The target is a DUF2188 domain-containing protein from Kribbella.

Target sequence: MDDVETYYDDGEWKCRWVNGREPFASGTDMSRLIAQGATVAHWYAVDHIIRDADGAIIERNSYRNAGDCSEPLLDSHRKSATPRRASA

Starting nanobody, numbered sequentially like the target: EVQLQASGGGLVQAGGSLRLSCAASGSISYGPYFAWYRQSPGKERELVAKSALNFTHYADSVKGRFTISNDAAKNTVDLQMNSLKPEDTAVYYCNAYIFRTRGYSVTKYNVWGQGTQVTVSS

A model of the two together, with the target as the first chain:
């Protein structure tokens, strides 16, 4: 399963599978497209790559180990502890 | 912060129906992921149904009998349970993954509601 990326192209923010030809979502609201990409990446348990308007990768969030199943009563106040990469 | 409130559990005869509802309080920016899990005594918790965007998925044991639906305007997710069986007896939990963005950064919140008991008598 390919990773998901959110990127800027042709005046819009878009989401696609990294090796895909066509975006599966597009729009003018950056925050919405980033959240939508994260949602799809979480659903399929893959990485979410975020590119800035110049095409550089500036964020990568992994959902590969998150899965759909979590223990009841997990610490819901704990923010994601995903390791930060230097490119952030 | 986001809190989840599940309701709708109770006692029902086999073959009956129940509708569970899970309301999210607090700010949710964009289409969250919702799921229903259940846990019977002595068993591991299991996924029942999940929904995000246009995606849905059901455990094989409930396909055709249960329907998950959400209402983004009300920030709720429901589980309509039809043709209930004694094997469906469990504590049902709703779960949400909430993605908040700030610039390019994404923060993920994994939130669980309190369980609601469903009991199906034969």
């Amino acid at each position: 399963m390919d990773d998901v990326e959110t990127y800027y192209d042709d005046g819009e923010w878009k989401c696609r599978w990294v090796n895909g030809r066509e975006p599966f979502a597009s729009g003018t609201d950056m925050s919405r497209l980033i959240a939508q990409g994260a949602t799809v990446a979480h659903w399929y348990a893959v990485d979410h790559i975020i590119r800035d308007a110049d095409g550089a990768i500036i964020e990568r969030n992994s959902y590969r180990n998150a899965g759909d199943c979590s223990e009841p009563l997990l610490d819901s106040h704990r923010k994601s502890a995903t390791p930060r990469r230097a490119s952030a | 912060e986001v809190q989840l409130q599940a309701s709708g559990g109770g006692l029902v005869q086999a073959g009956g129906s129940l509708r569970l509802s899970c309301a999210a309080s607090g700010s949710i920016s964009y289409g969250p992921y919702f799921a229903w899990y259940r846990q019977s005594p002595g068993k591991e918790r299991e996924l029942v149904a999940k929904s995000a965007l246009n995606f849905t998925h059901y455990a094989d044991s409930v396909k055709g009998r249960f329907t998950i639906s959400n209402d983004a305007a009300k920030n709720t997710v429901d589980l309509q349970m039809n043709s209930l069986k004694p094997e469906d007896t469990a504590v049902y939990y709703c779960n949400a993954y909430i993605f908040r963005t700030r610039g390019y950064s994404v923060t993920k919140y994994n939130v669980w509601g309190q369980g609601t008991q469903v009991t199906v008598s034969s």

All structures and changes in binding described here are computed predictions, unconfirmed by measurement.

The first mutant gives the binder serine in place of Tyr30, phenylalanine in place of Tyr33 and glutamine in place of Tyr104, and is predicted to lower affinity sharply. No reliable pose emerges. In the starting design, Tyr30 hydrogen-bonds to target Asp29, Tyr33 rests on target His42 and Trp43, and Tyr104 covers a largely hydrophobic patch including target Trp13, Met30, Ile50 and Ile58. Removing two aromatic rings at once may cost too much buried surface.

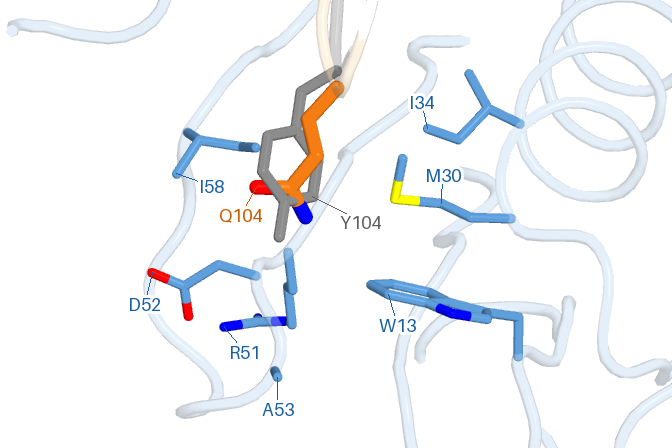
Glutamine (orange) in place of Tyr104 (gray), with target residues (blue) including Trp13, Met30 and Ile58. The close-ups each come from a single predicted structure, whose polar contacts are dashed; the text follows the consensus of the predictions, so the two can differ.

What alanine in place of His57 and valine in place of Thr101 do is boost predicted binding. In a shifted pose, Ala57 still touches target Trp43. Val101 gives up threonine's hydrogen bond to target Ser31 but keeps its packing against Ser31, Ile34 and Ala35, a mostly nonpolar helical surface that plausibly suits a methyl group better than a hydroxyl. This becomes the running best.

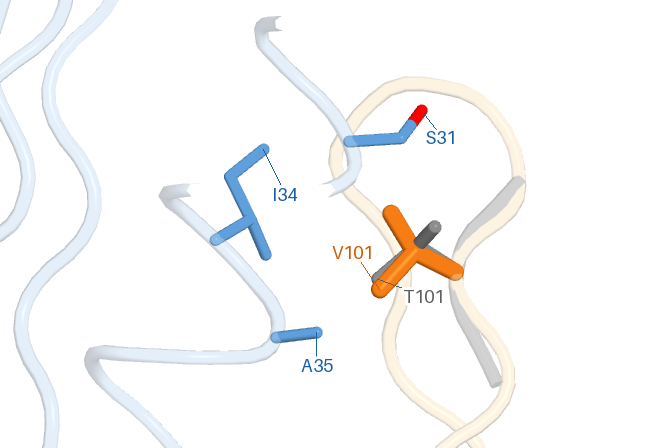
Valine in place of Thr101, beside target Ser31, Ile34 and Ala35.

Should the binder carry valine in place of Ala57, tyrosine in place of Val101 and leucine in place of Gly103, its predicted affinity falls steeply. The model finds no dependable pose. All three mutations add bulk, at target Trp43 or along the helix bearing Ile34, so crowding is a likely cause.

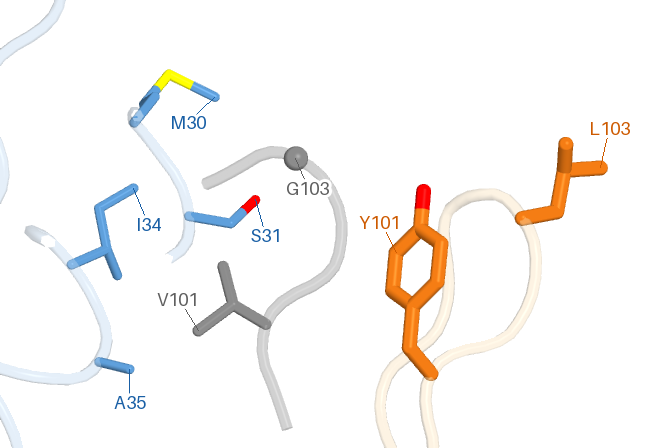
Tyrosine in place of Val101 and leucine in place of Gly103, laid onto the earlier pose near target Met30, Ser31, Ile34 and Ala35.

Next comes tryptophan in place of Thr56, glycine in place of Val101 and asparagine in place of Val106, and modelled binding is far weaker than that of the running best. Trp56 reaches target Pro83 and Asn106 meets target Ile34. However, Gly101 trades valine's packing for a backbone hydrogen bond to target Ser31, and binder Tyr104 leaves target Ile50. The lost nonpolar contact may outweigh the gains.

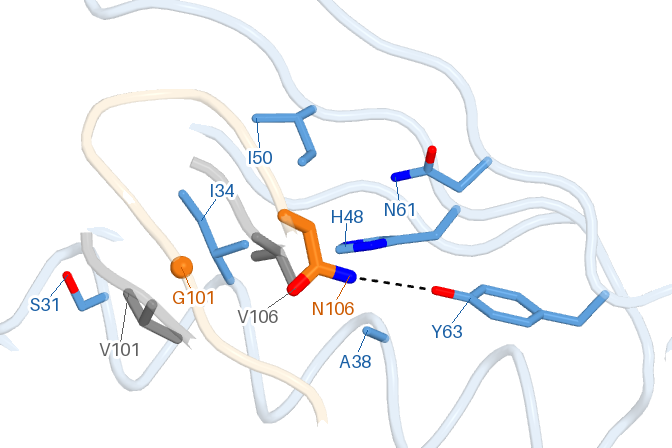
Asparagine in place of Val106 and glycine in place of Val101, with the old binder laid onto the new pose near target Ser31, Ile34 and Ala38.

A binder with phenylalanine in place of Leu53, leucine in place of Phe55 and leucine in place of Lys108 is a stronger predicted hit. Phe53 keeps target Gln36 and Thr39, Leu55 keeps target Trp43 and Tyr44 while releasing Val40, and Leu108 only grazes the target. Binder Tyr33 gains packing on target Thr39 and a hydrogen bond to His42, so the benefit may come from reseating against the helix. All three mutations carry forward.

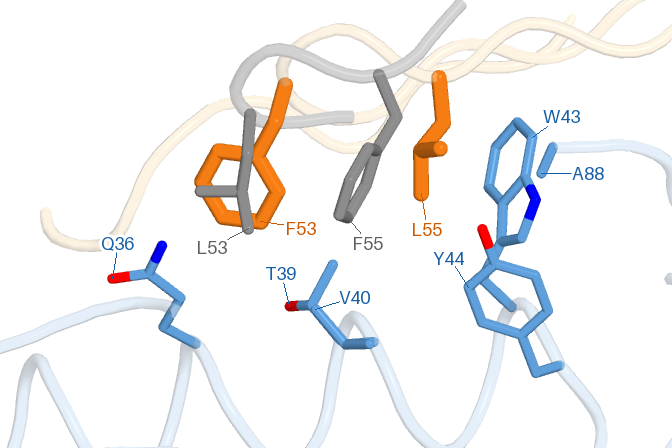
Leucine in place of Phe55 and phenylalanine in place of Leu53, near target Gln36, Thr39, Val40, Trp43 and Tyr44.

For methionine in place of Pro32, isoleucine in place of Tyr33 and glutamate in place of Leu108, the computed call is better. Ile33 packs against target Thr39, His42 and Trp43 without tyrosine's hydrogen bond, suggesting that nonpolar fit suffices here. Met32 and Glu108 make only glancing contact. Binder Phe53 gains target Val40, while binder Tyr30 lifts off target Ser31 and Ala35. This is the new running best.

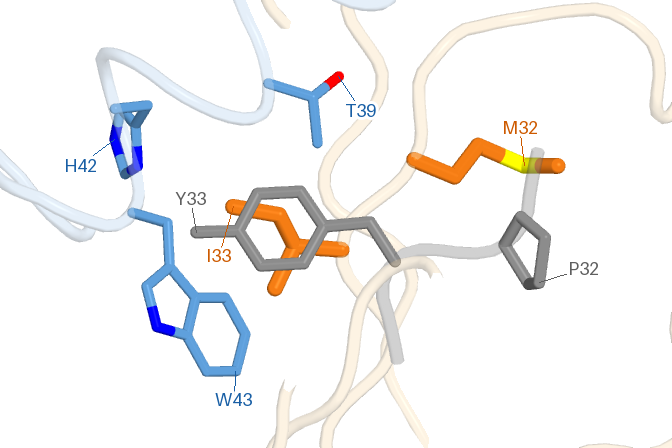
Isoleucine in place of Tyr33 and methionine in place of Pro32, by target Thr39, His42 and Trp43.

The mutant with aspartate in place of Tyr97, serine in place of Val106 and serine in place of Val111 is predicted to be strongly affinity-lowering. The binder adopts a different pose. Asp97 scarcely reaches target His42, where tyrosine's ring lay, and Ser106 loses valine's light contacts around target Ile34 and Ala38. Small polar groups probably cover these surfaces poorly. Position 111 has no stable contact either way.

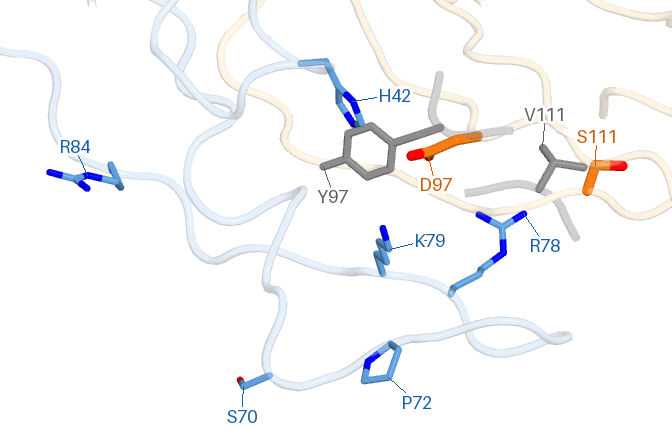
Aspartate in place of Tyr97 and serine in place of Val111, with target His42, Pro72 and Arg78.

Leucine in place of Ile33, asparagine in place of Phe53 and threonine in place of Val101 together reduce predicted binding greatly. Leu33 keeps target Trp43 but loses Thr39 and His42, hinting that side-chain branching matters. Asn53 only brushes target Thr39 and Val40. Thr101 restores the hydrogen bond to target Ser31, which does not rescue the combination.

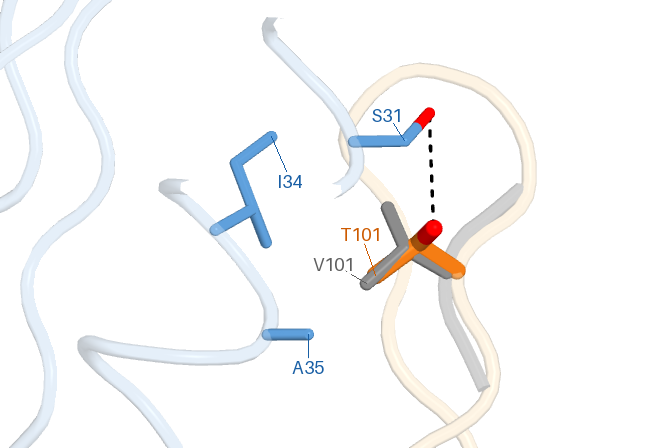
Threonine in place of Val101, beside target Ser31, Ile34 and Ala35.

With methionine in place of both Ser51 and Phe99, affinity is expected to fall. Position 51 stays at the fringe of target Trp43. Met99 retains target Ala38 and Thr39 but loses His42 and Tyr63, suggesting that a flexible chain cannot replace a flat ring against these aromatic neighbors.

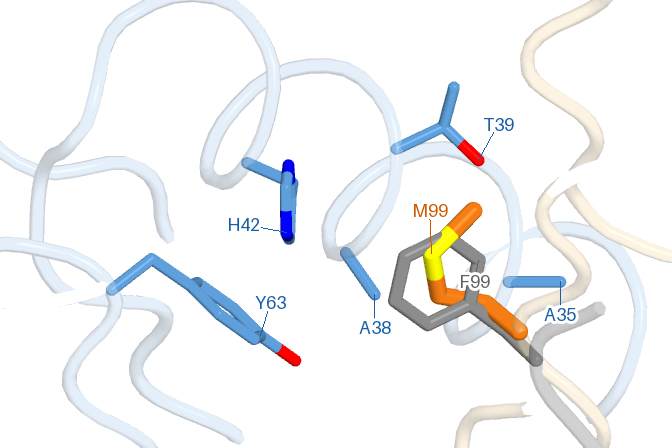
Methionine in place of Phe99, among target Ala38, Thr39, His42 and Tyr63.

When the mutations are glycine in place of Ser51, phenylalanine in place of Tyr97 and asparagine in place of Phe99, predicted binding is much weaker than that of the running best. Gly51 remains marginal and Phe97 still lies on target His42. Asn99 is the likelier culprit, since it hydrogen-bonds to target Thr39 but abandons His42 and Tyr63.

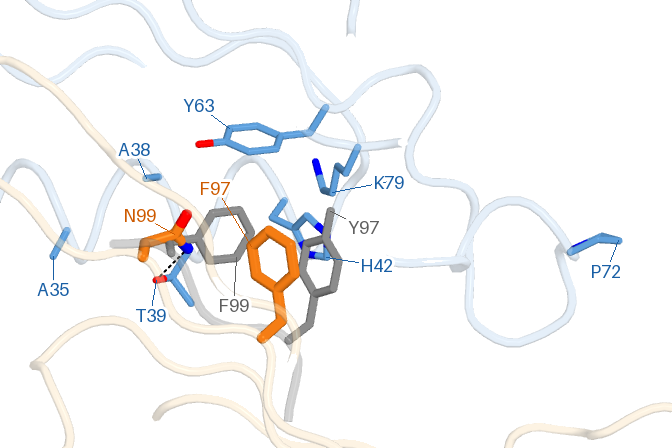
Asparagine in place of Phe99 and phenylalanine in place of Tyr97, near target Thr39, His42 and Tyr63.

A binder with arginine in place of Lys50, serine in place of Ala57 and tryptophan in place of Tyr97 is a comparable predicted hit. Arg50 adds a hydrogen bond to the backbone of target Trp43, while Ser57 loosens against that residue. Trp97 keeps target His42 and reaches Arg78. Gains and losses may cancel, and the running best stands.

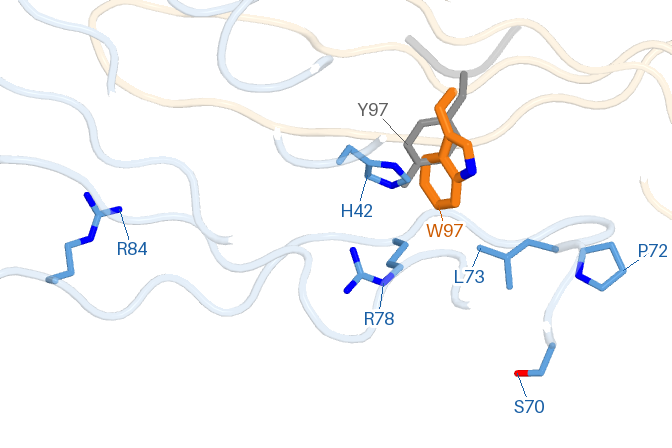
Tryptophan in place of Tyr97, with target His42, Pro72 and Arg78.

For glutamine in place of Ser29, methionine in place of Asn110 and tryptophan in place of Val111, the prediction is worse. None of the original residues holds a stable contact, and of the new ones only Met110 finds one, at target Cys69. The contacts do not explain the decline.

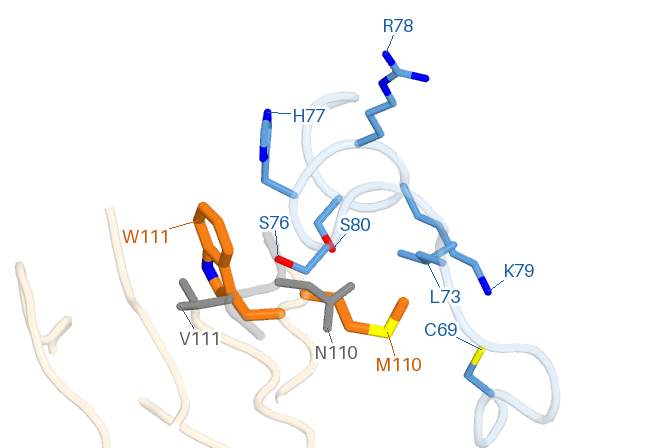
Methionine in place of Asn110 and tryptophan in place of Val111, near target Cys69, Leu73 and Arg78.

The mutant with glutamate in place of Phe53 and valine in place of Glu108 is predicted to preserve affinity. Glu53 sheds the ring's packing and only skims target Gln36. Possibly in compensation, Val108 settles on target Tyr63, binder Tyr30 regains target Ser31 and Ala35, and binder Ser105 hydrogen-bonds to target Glu59. Neither mutation is kept.

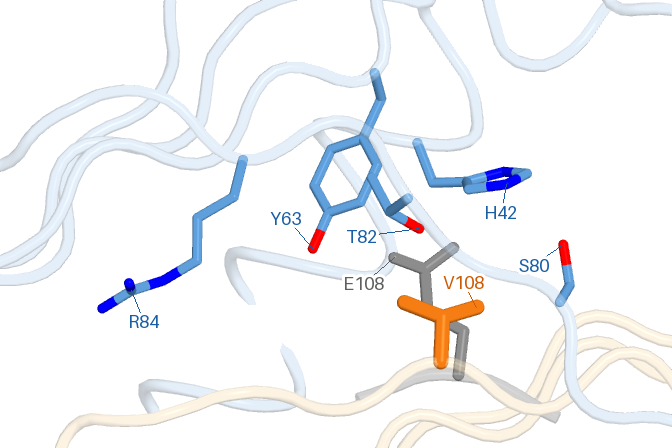
Valine in place of Glu108, near target His42 and Tyr63.

Histidine in place of Tyr97, tyrosine in place of Gly103 and isoleucine in place of Thr107 leave modelled binding about where it was. His97 is another ring against target His42, while Tyr103 and Ile107 touch the target only lightly. Position 103 thus appears to tolerate bulk, pointing to position 57 or 101 as the source of the earlier suspected crowding. The running best is unchanged.

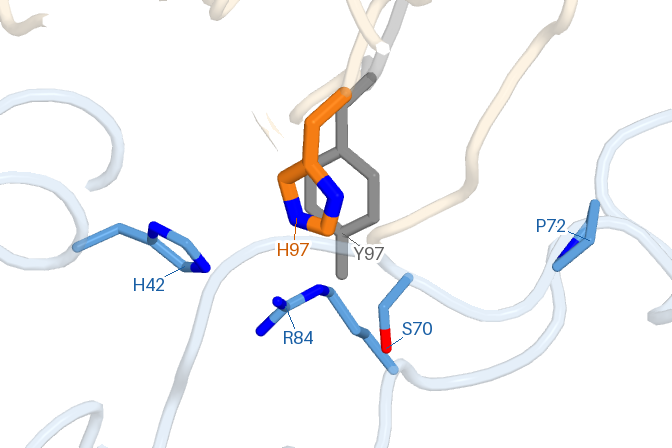
Histidine in place of Tyr97, with target His42 and Pro72.

Should the binder carry tyrosine in place of Phe99, lysine in place of Arg100 and valine in place of Tyr109, its predicted affinity drops. Tyr99 keeps all of phenylalanine's partners, adds target Ala35 and hydrogen-bonds to His42, while positions 100 and 109 stay out of steady contact. The contacts leave this loss unexplained, though burying a hydroxyl or altering the loop's support could contribute.

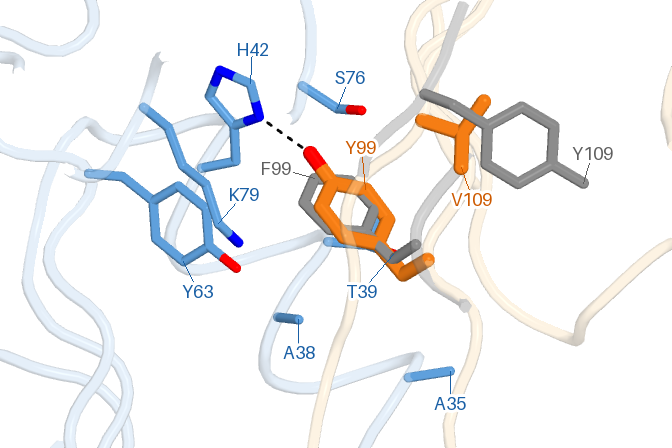
Tyrosine in place of Phe99 and valine in place of Tyr109, with target Ala35, Thr39, His42 and Tyr63.

With aspartate in place of Ser29 and glutamate in place of Phe99, computed binding is weaker than that of the running best. Asp29 finds no stable partner. Glu99 hydrogen-bonds to target Tyr63 but loses the ring's packing on it and on His42, and a charge beside target Ala38 is probably costly.

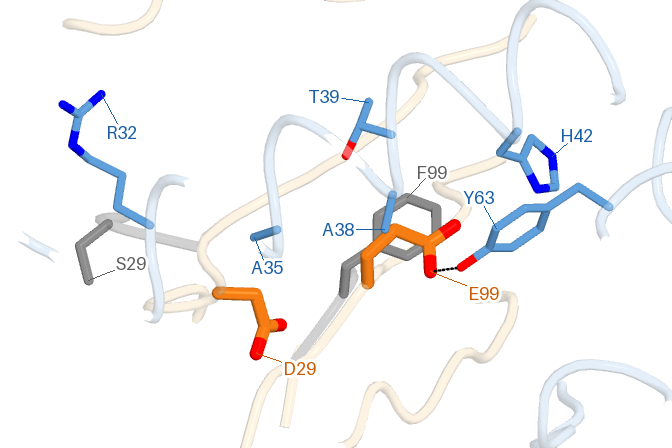
Glutamate in place of Phe99 and aspartate in place of Ser29, with target Arg32, Ala38, His42 and Tyr63.

The best design overall is the sixth mutant, which differs from the start by Met32, Ile33, Phe53, Leu55, Ala57, Val101 and Glu108. It is predicted to bind far better than the start, with a confidently modelled interface.

Final sequence: EVQLQASGGGLVQAGGSLRLSCAASGSISYGMIFAWYRQSPGKERELVAKSAFNLTAYADSVKGRFTISNDAAKNTVDLQMNSLKPEDTAVYYCNAYIFRVRGYSVTEYNVWGQGTQVTVSS

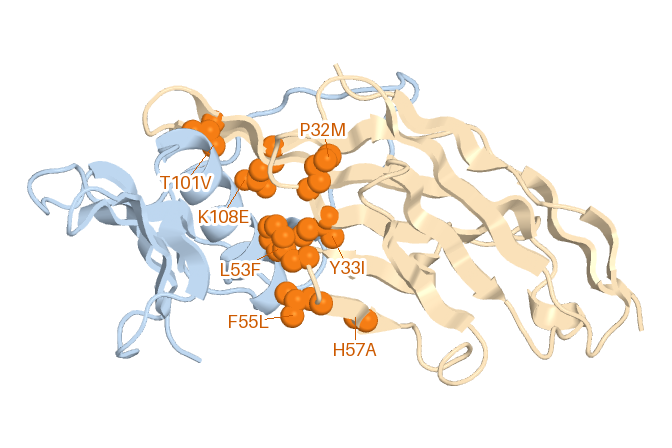
The final complex, with the target pale blue, the binder pale orange and side chains that differ from the start as orange spheres.

The predictions favor close, mostly nonpolar packing along the target's helical surface from Met30 to Tyr44. Target Trp43 is surrounded by binder Ile33, Lys50, Ala52, Leu55 and a small residue at 57. Phenylalanine is preferred at binder position 99, spanning target Ala38, Thr39, His42 and Tyr63, as every mutant replacing it fares worse. Position 97 suits a ring against target His42, and 101 suits compact valine against target Ile34 and Ala35. Binder Tyr104 covers target Met30, Asp52 and Ile58, while positions 53 and 108 appear more negotiable.

Since every mutant combines mutations, these preferences are inferences. They argue against adding bulk at 57 and 101 together, stripping rings from 97, 99 or 104, and giving up packing around target His42 for a hydrogen bond.